# Substitutions in a nanobody directed at the heme-degrading monooxygenase HmoA

A proline near the end of a helix marks the site on bacterial heme-degrading monooxygenase HmoA where a 120-residue nanobody (VHH) is modelled to dock. All structures and binding effects described here are computed, and none is measured.

Target sequence: MVLEVADLRAADGGGEAFESTIRHGLDAVLSTSRGFVGYQLRRSVESPDRYLLMIEWASVEDHTVGFRESAAYEQWSAIVRPVFRGAPNVEHFALRASSTSER

Starting binder: QVQLQESGGGLVQPGGSLRLSCAASGFTVSRYDMYWVRQAPEKGLEWVSTITWRYGTKYYKDSVKGRFTVSRDNAKNTLYLQMNSLKPEDAAQYYCAAFVKIRGEEYYYRGQGTQVTVSS

The predicted pose of the binder on its target:
């Protein structure tokens, strides 16, 4: 399990139009990708045009080889690129520690 | 110089049709993914349609699928958007766009836009 973190900039300053486009690409494309686990889209409080798209993959290879070399990636890119201001910065993170609140 | 010039907007009734054109210069449209985006006054920039360069694969926003058709004419270096069954929510300034590579770097280009108004 790895977390892909994409640092995105909205071309229009952010908001519902940008978020709707990103959700369309995620729901229509990534839900059928092998190794896709789930996603979160978070908007920066300090910089409203900045978003983090966090996608959990079963492995880095499911993202970097399986998805990135697929027709699904072409469709994802075709949908979302025109609403980005520039290329996203993308990195992968392994979980090293976490906590769960109990009552 | 990379330039994109949209035309063909206008006033139509609900259910009507329009064909938008995007004349490109400074690059060859068949070598790049080409996009249609739109913006209404109270809304942000909204993706509408894409045609990919390699195979001409076409993608559409769900709300326009079946009503809009993107196409290109490589001989005229022009992108088109055929809009049928127009609805009031389709009223917007429409832009064509591309990321064009110049000296190894990609730049986002968008034209001045053309206005589509839908009213009875």
């Amino acid at each position: 399990m790895v977390l892909e973190v994409a640092d995105l900039r909205a071309a229009d300053g952010g908001g519902e139009a940008f978020e709707s486009t990103i959700r369309h690409g995620l729901d229509a494309v990534l839900s059928t990708s092998r190794g896709f686990v789930g996603y979160q889209l978070r908007r920066s409080v300090e910089s409203p045009d900045r978003y983090l798209l966090m996608i959990e993959w079963a492995s880095v290879e499911d993202h970097t080889v399986g998805f990135r070399e697929s027709a699904a990636y072409e469709q994802w890119s075709a949908i979302v690129r025109p609403v980005f201001r520039g290329a996203p910065n993308v990195e992968h993170f392994a979980l090293r520690a976490s906590s769960t609140s109990e009552r | 110089q990379v330039q994109l010039q949209e035309s063909g907007g206008g006033l139509v009734q609900p259910g009507g049709s329009l064909r938008l054109s995007c004349a490109a210069s400074g690059f060859t449209v068949s070598r790049y993914d080409m996009y249609w985006v739109r913006q209404a006054p109270e809304k942000g920039l909204e993706w509408v349609s894409t045609i990919t360069w390699r195979y001409g694969t076409k993608y559409y926003k769900d709300s326009v699928k079946g009503r809009f058709t993107v196409s290109r004419d490589n001989a005229k270096n022009t992108l088109y958007l055929q809009m049928n069954s127009l609805k009031p929510e389709d009223a917007a300034q429409y832009y064509c766009a591309a990321f064009v590579k110049i000296r190894g770097e990609e730049y986002y280009y968008r034209g001045q836009g053309t206005q589509v108004t839908v009213s009875s």

Numbering is sequential along each chain and follows no antibody scheme. The target's proline, Pro82, lies against binder residues Tyr35, Val37 and Trp47. The binder's CDR2 meets the same helix at Glu74, Gln75 and Ala78, while CDR3 reaches target Arg81 and Pro82. Each mutant is built from and compared with the current lead, initially the starting binder.

## p.Thr50Ile

Binder Thr50, in CDR2, rests against target Ala78 and hydrogen-bonds to its backbone. With p.Thr50Ile on the binder, predicted binding is sharply down. No reliable pose emerges. Isoleucine keeps the branched shape but adds bulk and lacks the hydroxyl, so the lost hydrogen bond is a likely cause.

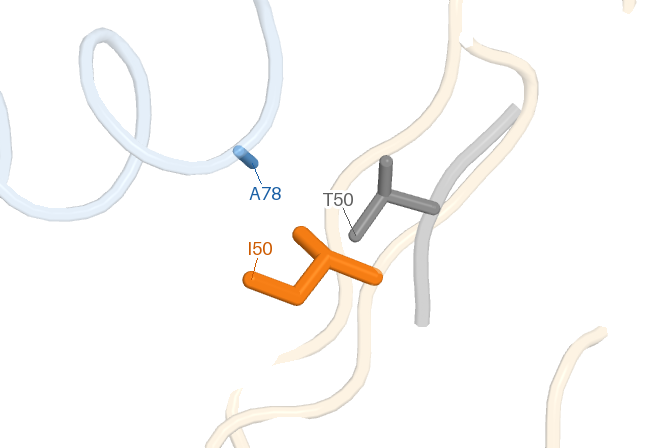
Binder p.Thr50Ile beside target Ala78, with the old side chain gray, the new one orange and the target blue. Throughout, dashed lines are the polar contacts of just the one model drawn; some don't hold up in repeat predictions, and the text doesn't count them.

## p.Tyr59Ser

Binder Tyr59, also in CDR2, hydrogen-bonds to target Glu74 and lies across Gln75 and Ala78. Modelled binding under p.Tyr59Ser is severely impaired, and the complex becomes uncertain. Serine retains a hydroxyl but is probably too short to reach Glu74 or cover the helix.

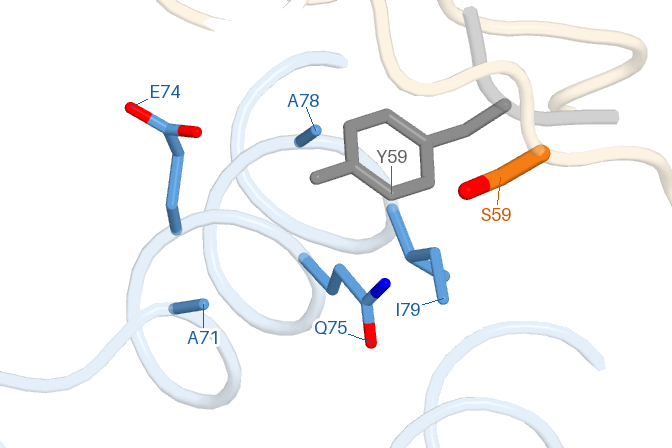
Binder p.Tyr59Ser with target Glu74, Gln75, Ala78 and neighbors.

## p.Thr50Asn

Asparagine offers a different polar group where binder Thr50 bonds to the backbone of target Ala78. Placed in the current lead, p.Thr50Asn shifts predicted binding very unfavorably. The binder cannot be placed with confidence, suggesting that polarity is insufficient without threonine's geometry.

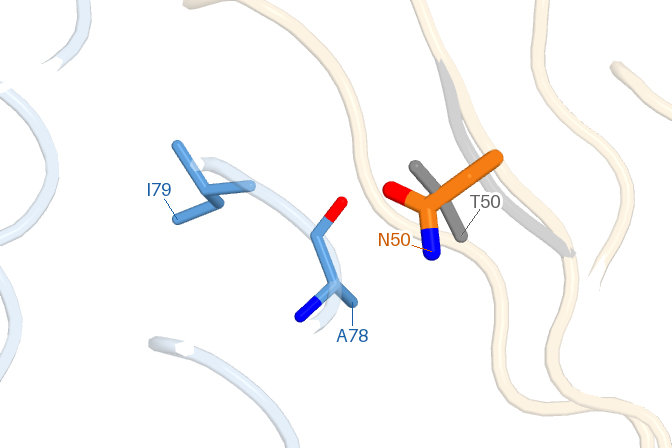
Binder p.Thr50Asn laid onto the earlier design's pose, with target Ala78 and Ile79.

## p.Thr52Arg

Binder Thr52, in CDR2, sits against target Glu74. With p.Thr52Arg, computed binding is down relative to the current lead, and no dependable pose results. Arginine could in principle pair with the glutamate, but its long side chain may not fit so close to the helix.

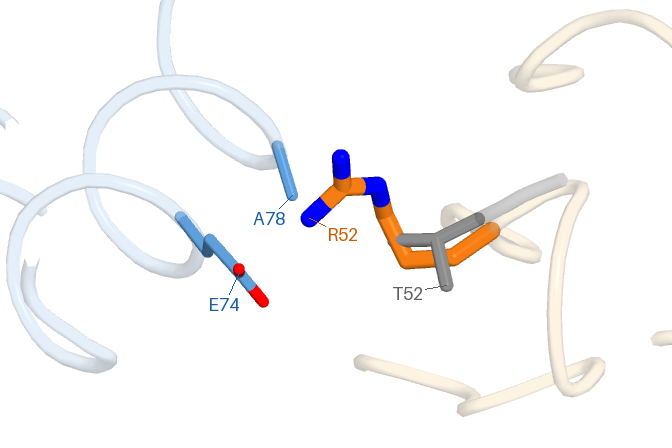
Binder p.Thr52Arg near target Glu74 and Ala78.

## p.Gly56Asn

Gly56, in the binder's CDR2, has no consistent target contact. Predicted binding under p.Gly56Asn is essentially preserved. The asparagine likewise finds no steady partner, which probably explains the neutral result, and it is not carried forward.

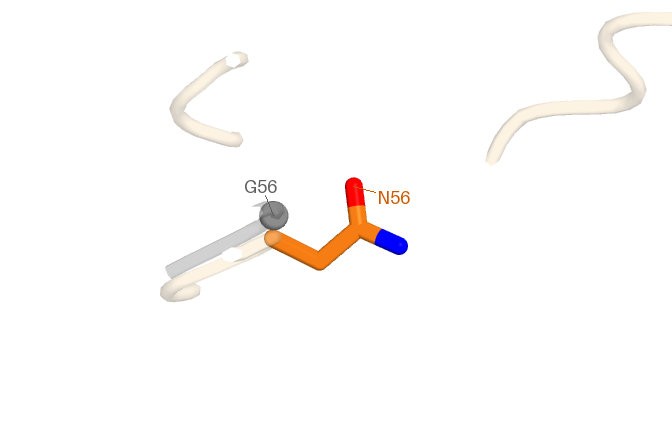
Binder p.Gly56Asn, with no target residue close enough to draw.

## p.Tyr59His

Histidine puts a smaller ring where binder Tyr59 meets target Glu74, Gln75 and Ala78. In the current lead, p.Tyr59His shifts modelled binding unfavorably. His59 still touches Gln75 but loses the Glu74 hydrogen bond and the Ala78 contact, while binder Trp47 gains contact with target Thr21. The smaller ring appears to do only part of tyrosine's job.

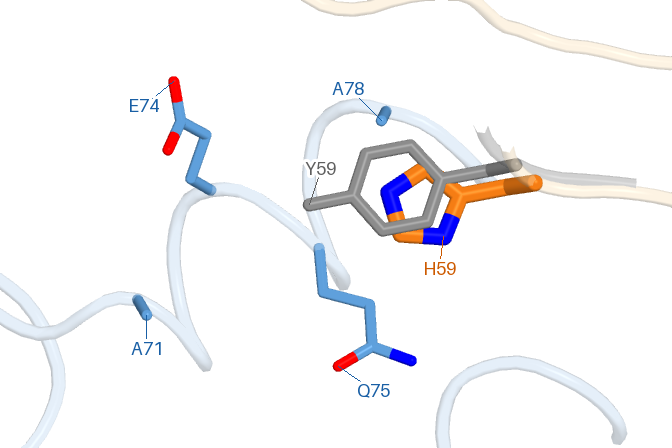
Binder p.Tyr59His with target Ala71, Glu74, Gln75 and Ala78.

## p.Thr52Ala

Alanine trims binder Thr52 where it meets target Glu74. With p.Thr52Ala, predicted binding is up, and this mutant becomes the current lead. Ala52 keeps the contact, and binder Tyr59 now presses against Glu74 as well as hydrogen-bonding to it. A smaller residue may let the glutamate and tyrosine settle together, consistent with the setback from arginine.

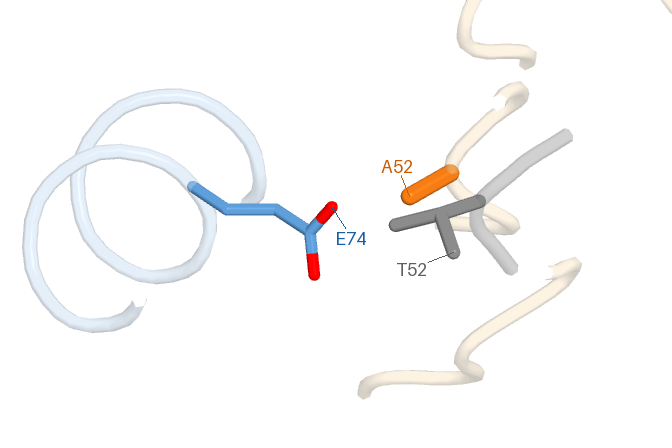
Binder p.Thr52Ala beside target Glu74.

## p.Tyr59Asp

In the current lead, binder Tyr59 covers target Glu74, Gln75 and Ala78. Computed binding under p.Tyr59Asp is greatly impaired, with no trustworthy pose. Aspartate removes the ring, as serine does, and its negative charge may also repel Glu74.

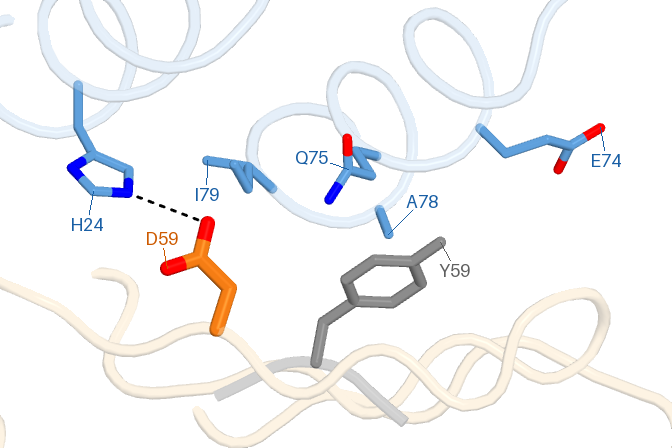
Binder p.Tyr59Asp with target His24, Glu74, Gln75, Ala78 and Ile79.

## p.Tyr35Thr

Binder Tyr35, in CDR1, leans on target Ala78 and Pro82. Introducing p.Tyr35Thr causes a large unfavorable shift in predicted binding and leaves the docking unresolved. Threonine probably cannot replace the broad aromatic surface that spans these small nonpolar residues.

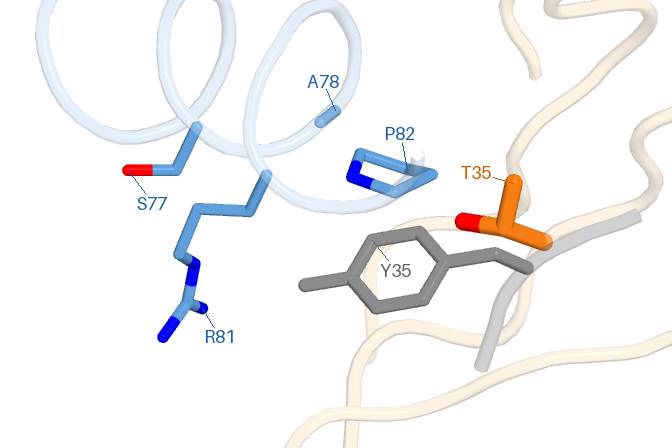
Binder p.Tyr35Thr with target Ser77, Ala78, Arg81 and Pro82.

## p.Thr50Val

Valine nearly matches binder Thr50 in shape, with a methyl replacing the hydroxyl that bonds to target Ala78. With p.Thr50Val, modelled binding is far below that of the current lead, and no reliable pose is found. Because size hardly changes, this comparison points most directly to the hydrogen bond.

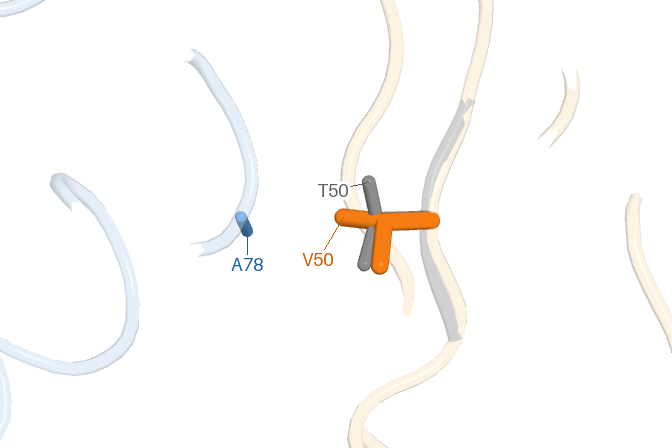
Binder p.Thr50Val laid onto the earlier design's pose, with target Ala78.

## p.Thr57Lys

Binder Thr57, in CDR2, only grazes target Glu74. Predicted binding under p.Thr57Lys is impaired. Lys57 forms no lasting target contact despite its complementary charge, and binder Tyr59 loses both its hydrogen bond and its packing with Glu74. The cost therefore seems indirect, arising through a disturbed neighbor.

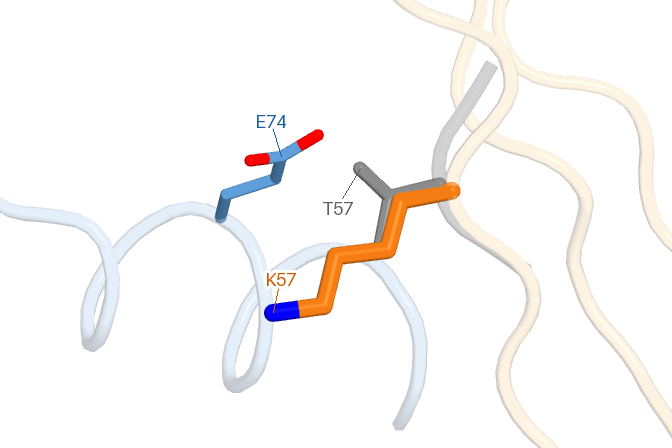
Binder p.Thr57Lys near target Glu74.

## p.Trp53Asn

Trp53 belongs to the binder's CDR2 but does not steadily engage the target. Placed in the current lead, p.Trp53Asn leaves computed binding about where it was. Asn53 makes no regular contact either, suggesting that the large ring contributes little here. The lead keeps its tryptophan.

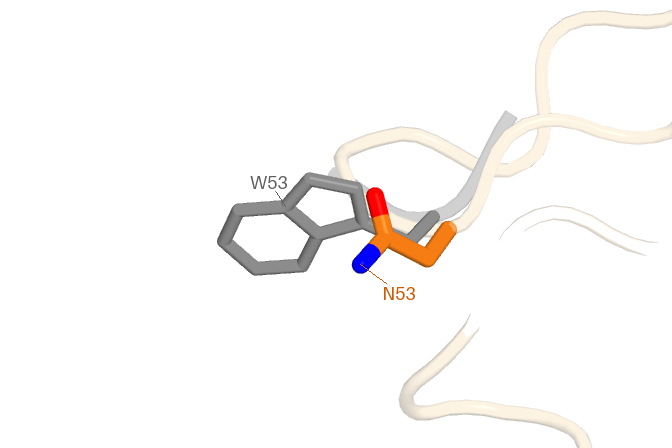
Binder p.Trp53Asn, with no target residue within drawing range.

## p.Arg31Asp

Binder Arg31, in CDR1, has no stable partner on the target. With p.Arg31Asp, predicted binding is roughly flat, and the lead is unchanged. Asp31 also lacks a partner, so the charge reversal is probably too remote to matter.

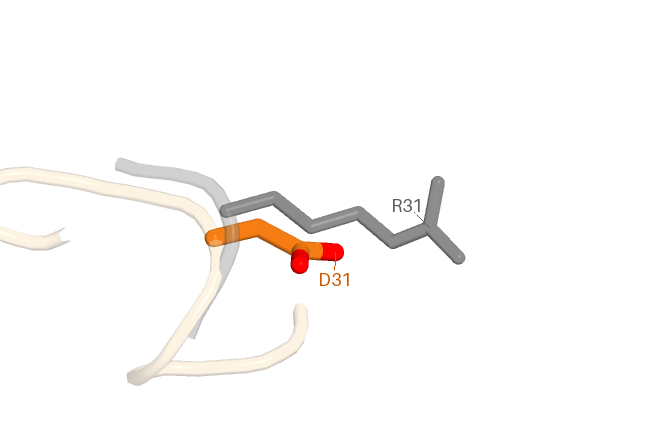
Binder p.Arg31Asp, with no target residue near enough to show.

## p.Thr50Asn

Asparagine again replaces binder Thr50 at its hydrogen bond to target Ala78, now with Ala52 present. Modelled binding under p.Thr50Asn is severely impaired, and the pose is again uncertain. The smaller neighbor apparently does not help the amide stand in for a hydroxyl.

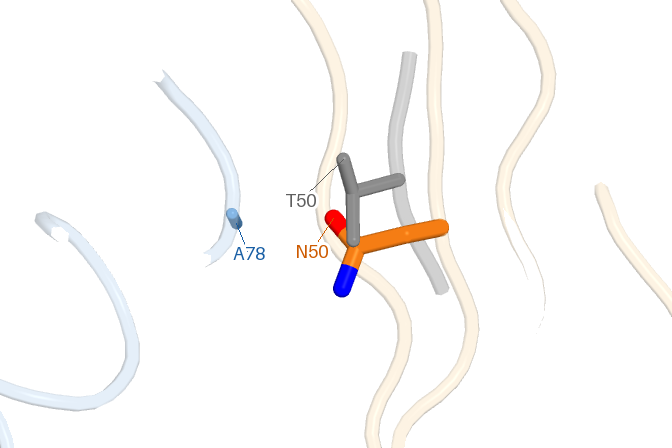
Binder p.Thr50Asn beside target Ala78.

## p.Thr50Leu

Leucine brings a longer nonpolar side chain to the contact between binder Thr50 and target Ala78. In the current lead, p.Thr50Leu shifts predicted binding steeply downward. No convincing complex forms in the model. Leucine cannot supply the side-chain hydrogen bond and may also crowd the helix.

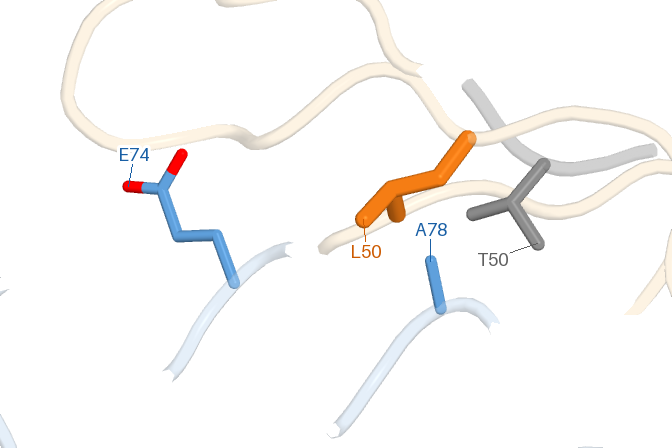
Binder p.Thr50Leu with target Glu74 and Ala78.

## p.Thr50Tyr

Tyrosine offers a hydroxyl on a large ring where binder Thr50 bonds to target Ala78. With p.Thr50Tyr, computed binding is far down, and the binder has no dependable placement. The hydroxyl probably sits too far out to reproduce threonine's bond.

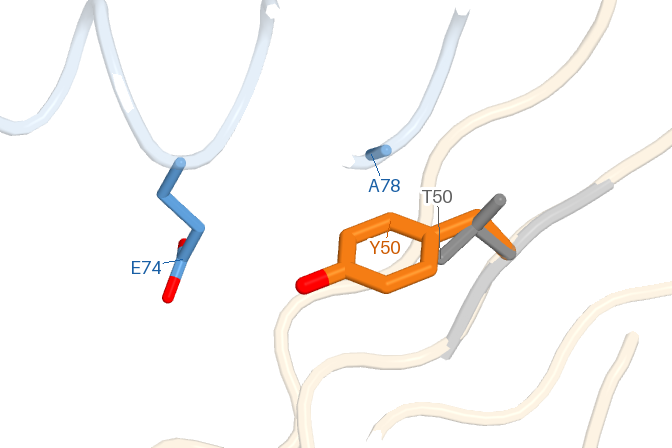
Binder p.Thr50Tyr laid onto the earlier design's pose, with target Glu74 and Ala78.

## p.Tyr108Ala

Binder Tyr108, in CDR3, hydrogen-bonds to the backbone of target Pro82. Predicted binding under p.Tyr108Ala is improved, and the substitution joins Ala52 in the current lead. Ala108 gives up that bond and only brushes target Arg85 and Gly86, so its contacts do not explain the gain. One possibility is that less bulk lets CDR3 fit more easily against the target loop.

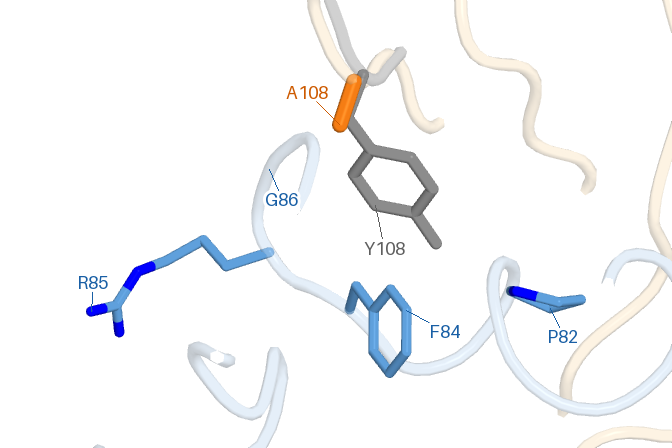
Binder p.Tyr108Ala with target Pro82, Phe84, Arg85 and Gly86.

## p.Thr50Asn

With both alanines in place, binder Thr50 still touches target Ala78 and bonds to its backbone. Adding p.Thr50Asn shifts modelled binding very unfavorably, again without a reliable pose. The CDR3 change does not appear to relax the need for threonine.

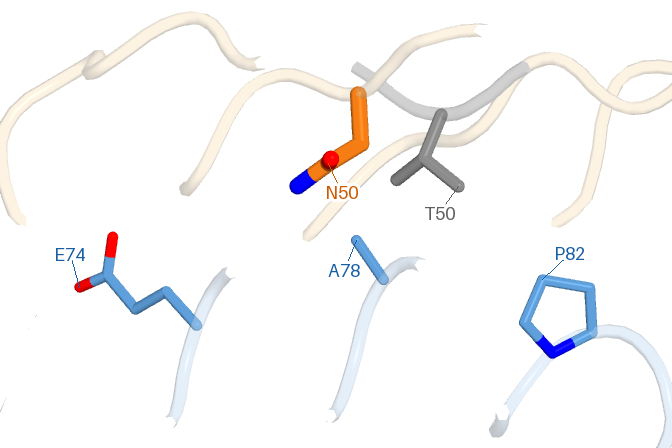
Binder p.Thr50Asn with target Glu74, Ala78 and Pro82.

## The resulting design

The best design overall is p.Thr52Ala/p.Tyr108Ala, whose predicted binding is far better than that of the starting binder.

Final sequence: QVQLQESGGGLVQPGGSLRLSCAASGFTVSRYDMYWVRQAPEKGLEWVSTIAWRYGTKYYKDSVKGRFTVSRDNAKNTLYLQMNSLKPEDAAQYYCAAFVKIRGEEYAYRGQGTQVTVSS

Its interface is modelled with confidence. Compared with the start, binder Trp47 adds packing against target Ala78 and a hydrogen bond to that residue's backbone, while binder Phe99 extends from target Arg81 to Phe84 and Gly86. Neither difference can be assigned to one substitution.

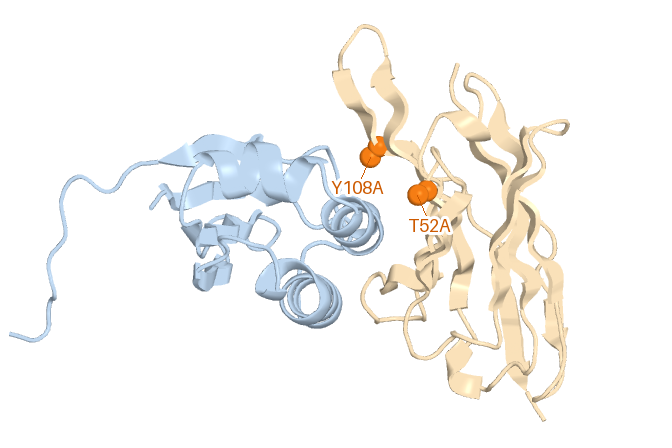
The final complex, with the target pale blue, the binder pale orange and the side chains of p.Thr52Ala/p.Tyr108Ala as orange spheres.

## What HmoA wants from a binder

The predictions favor a binder that fits closely along the target helix from Glu74 to Pro82. Binder position 50 calls for threonine, whose compact side chain brings a hydroxyl to the backbone of target Ala78. Position 59 favors tyrosine, which covers the helix and bonds to target Glu74, and position 35 favors tyrosine over threonine against target Pro82.

Other modelled contacts are untested by substitution. Binder Val37 and Trp47 give target Pro82 nonpolar surroundings, binder Leu45 bonds through its backbone to target Asp12, and binder Phe99 and Glu106 hold target Arg81 through packing and a salt bridge, respectively.

Small side chains, specifically alanine, are favored at binder positions 52 and 108, while the substitutions tried at 31, 53 and 56 make little difference. The predictions argue against replacing Thr50, shrinking Tyr35 or Tyr59, or placing long, positively charged side chains at 52 or 57, even with target Glu74 nearby.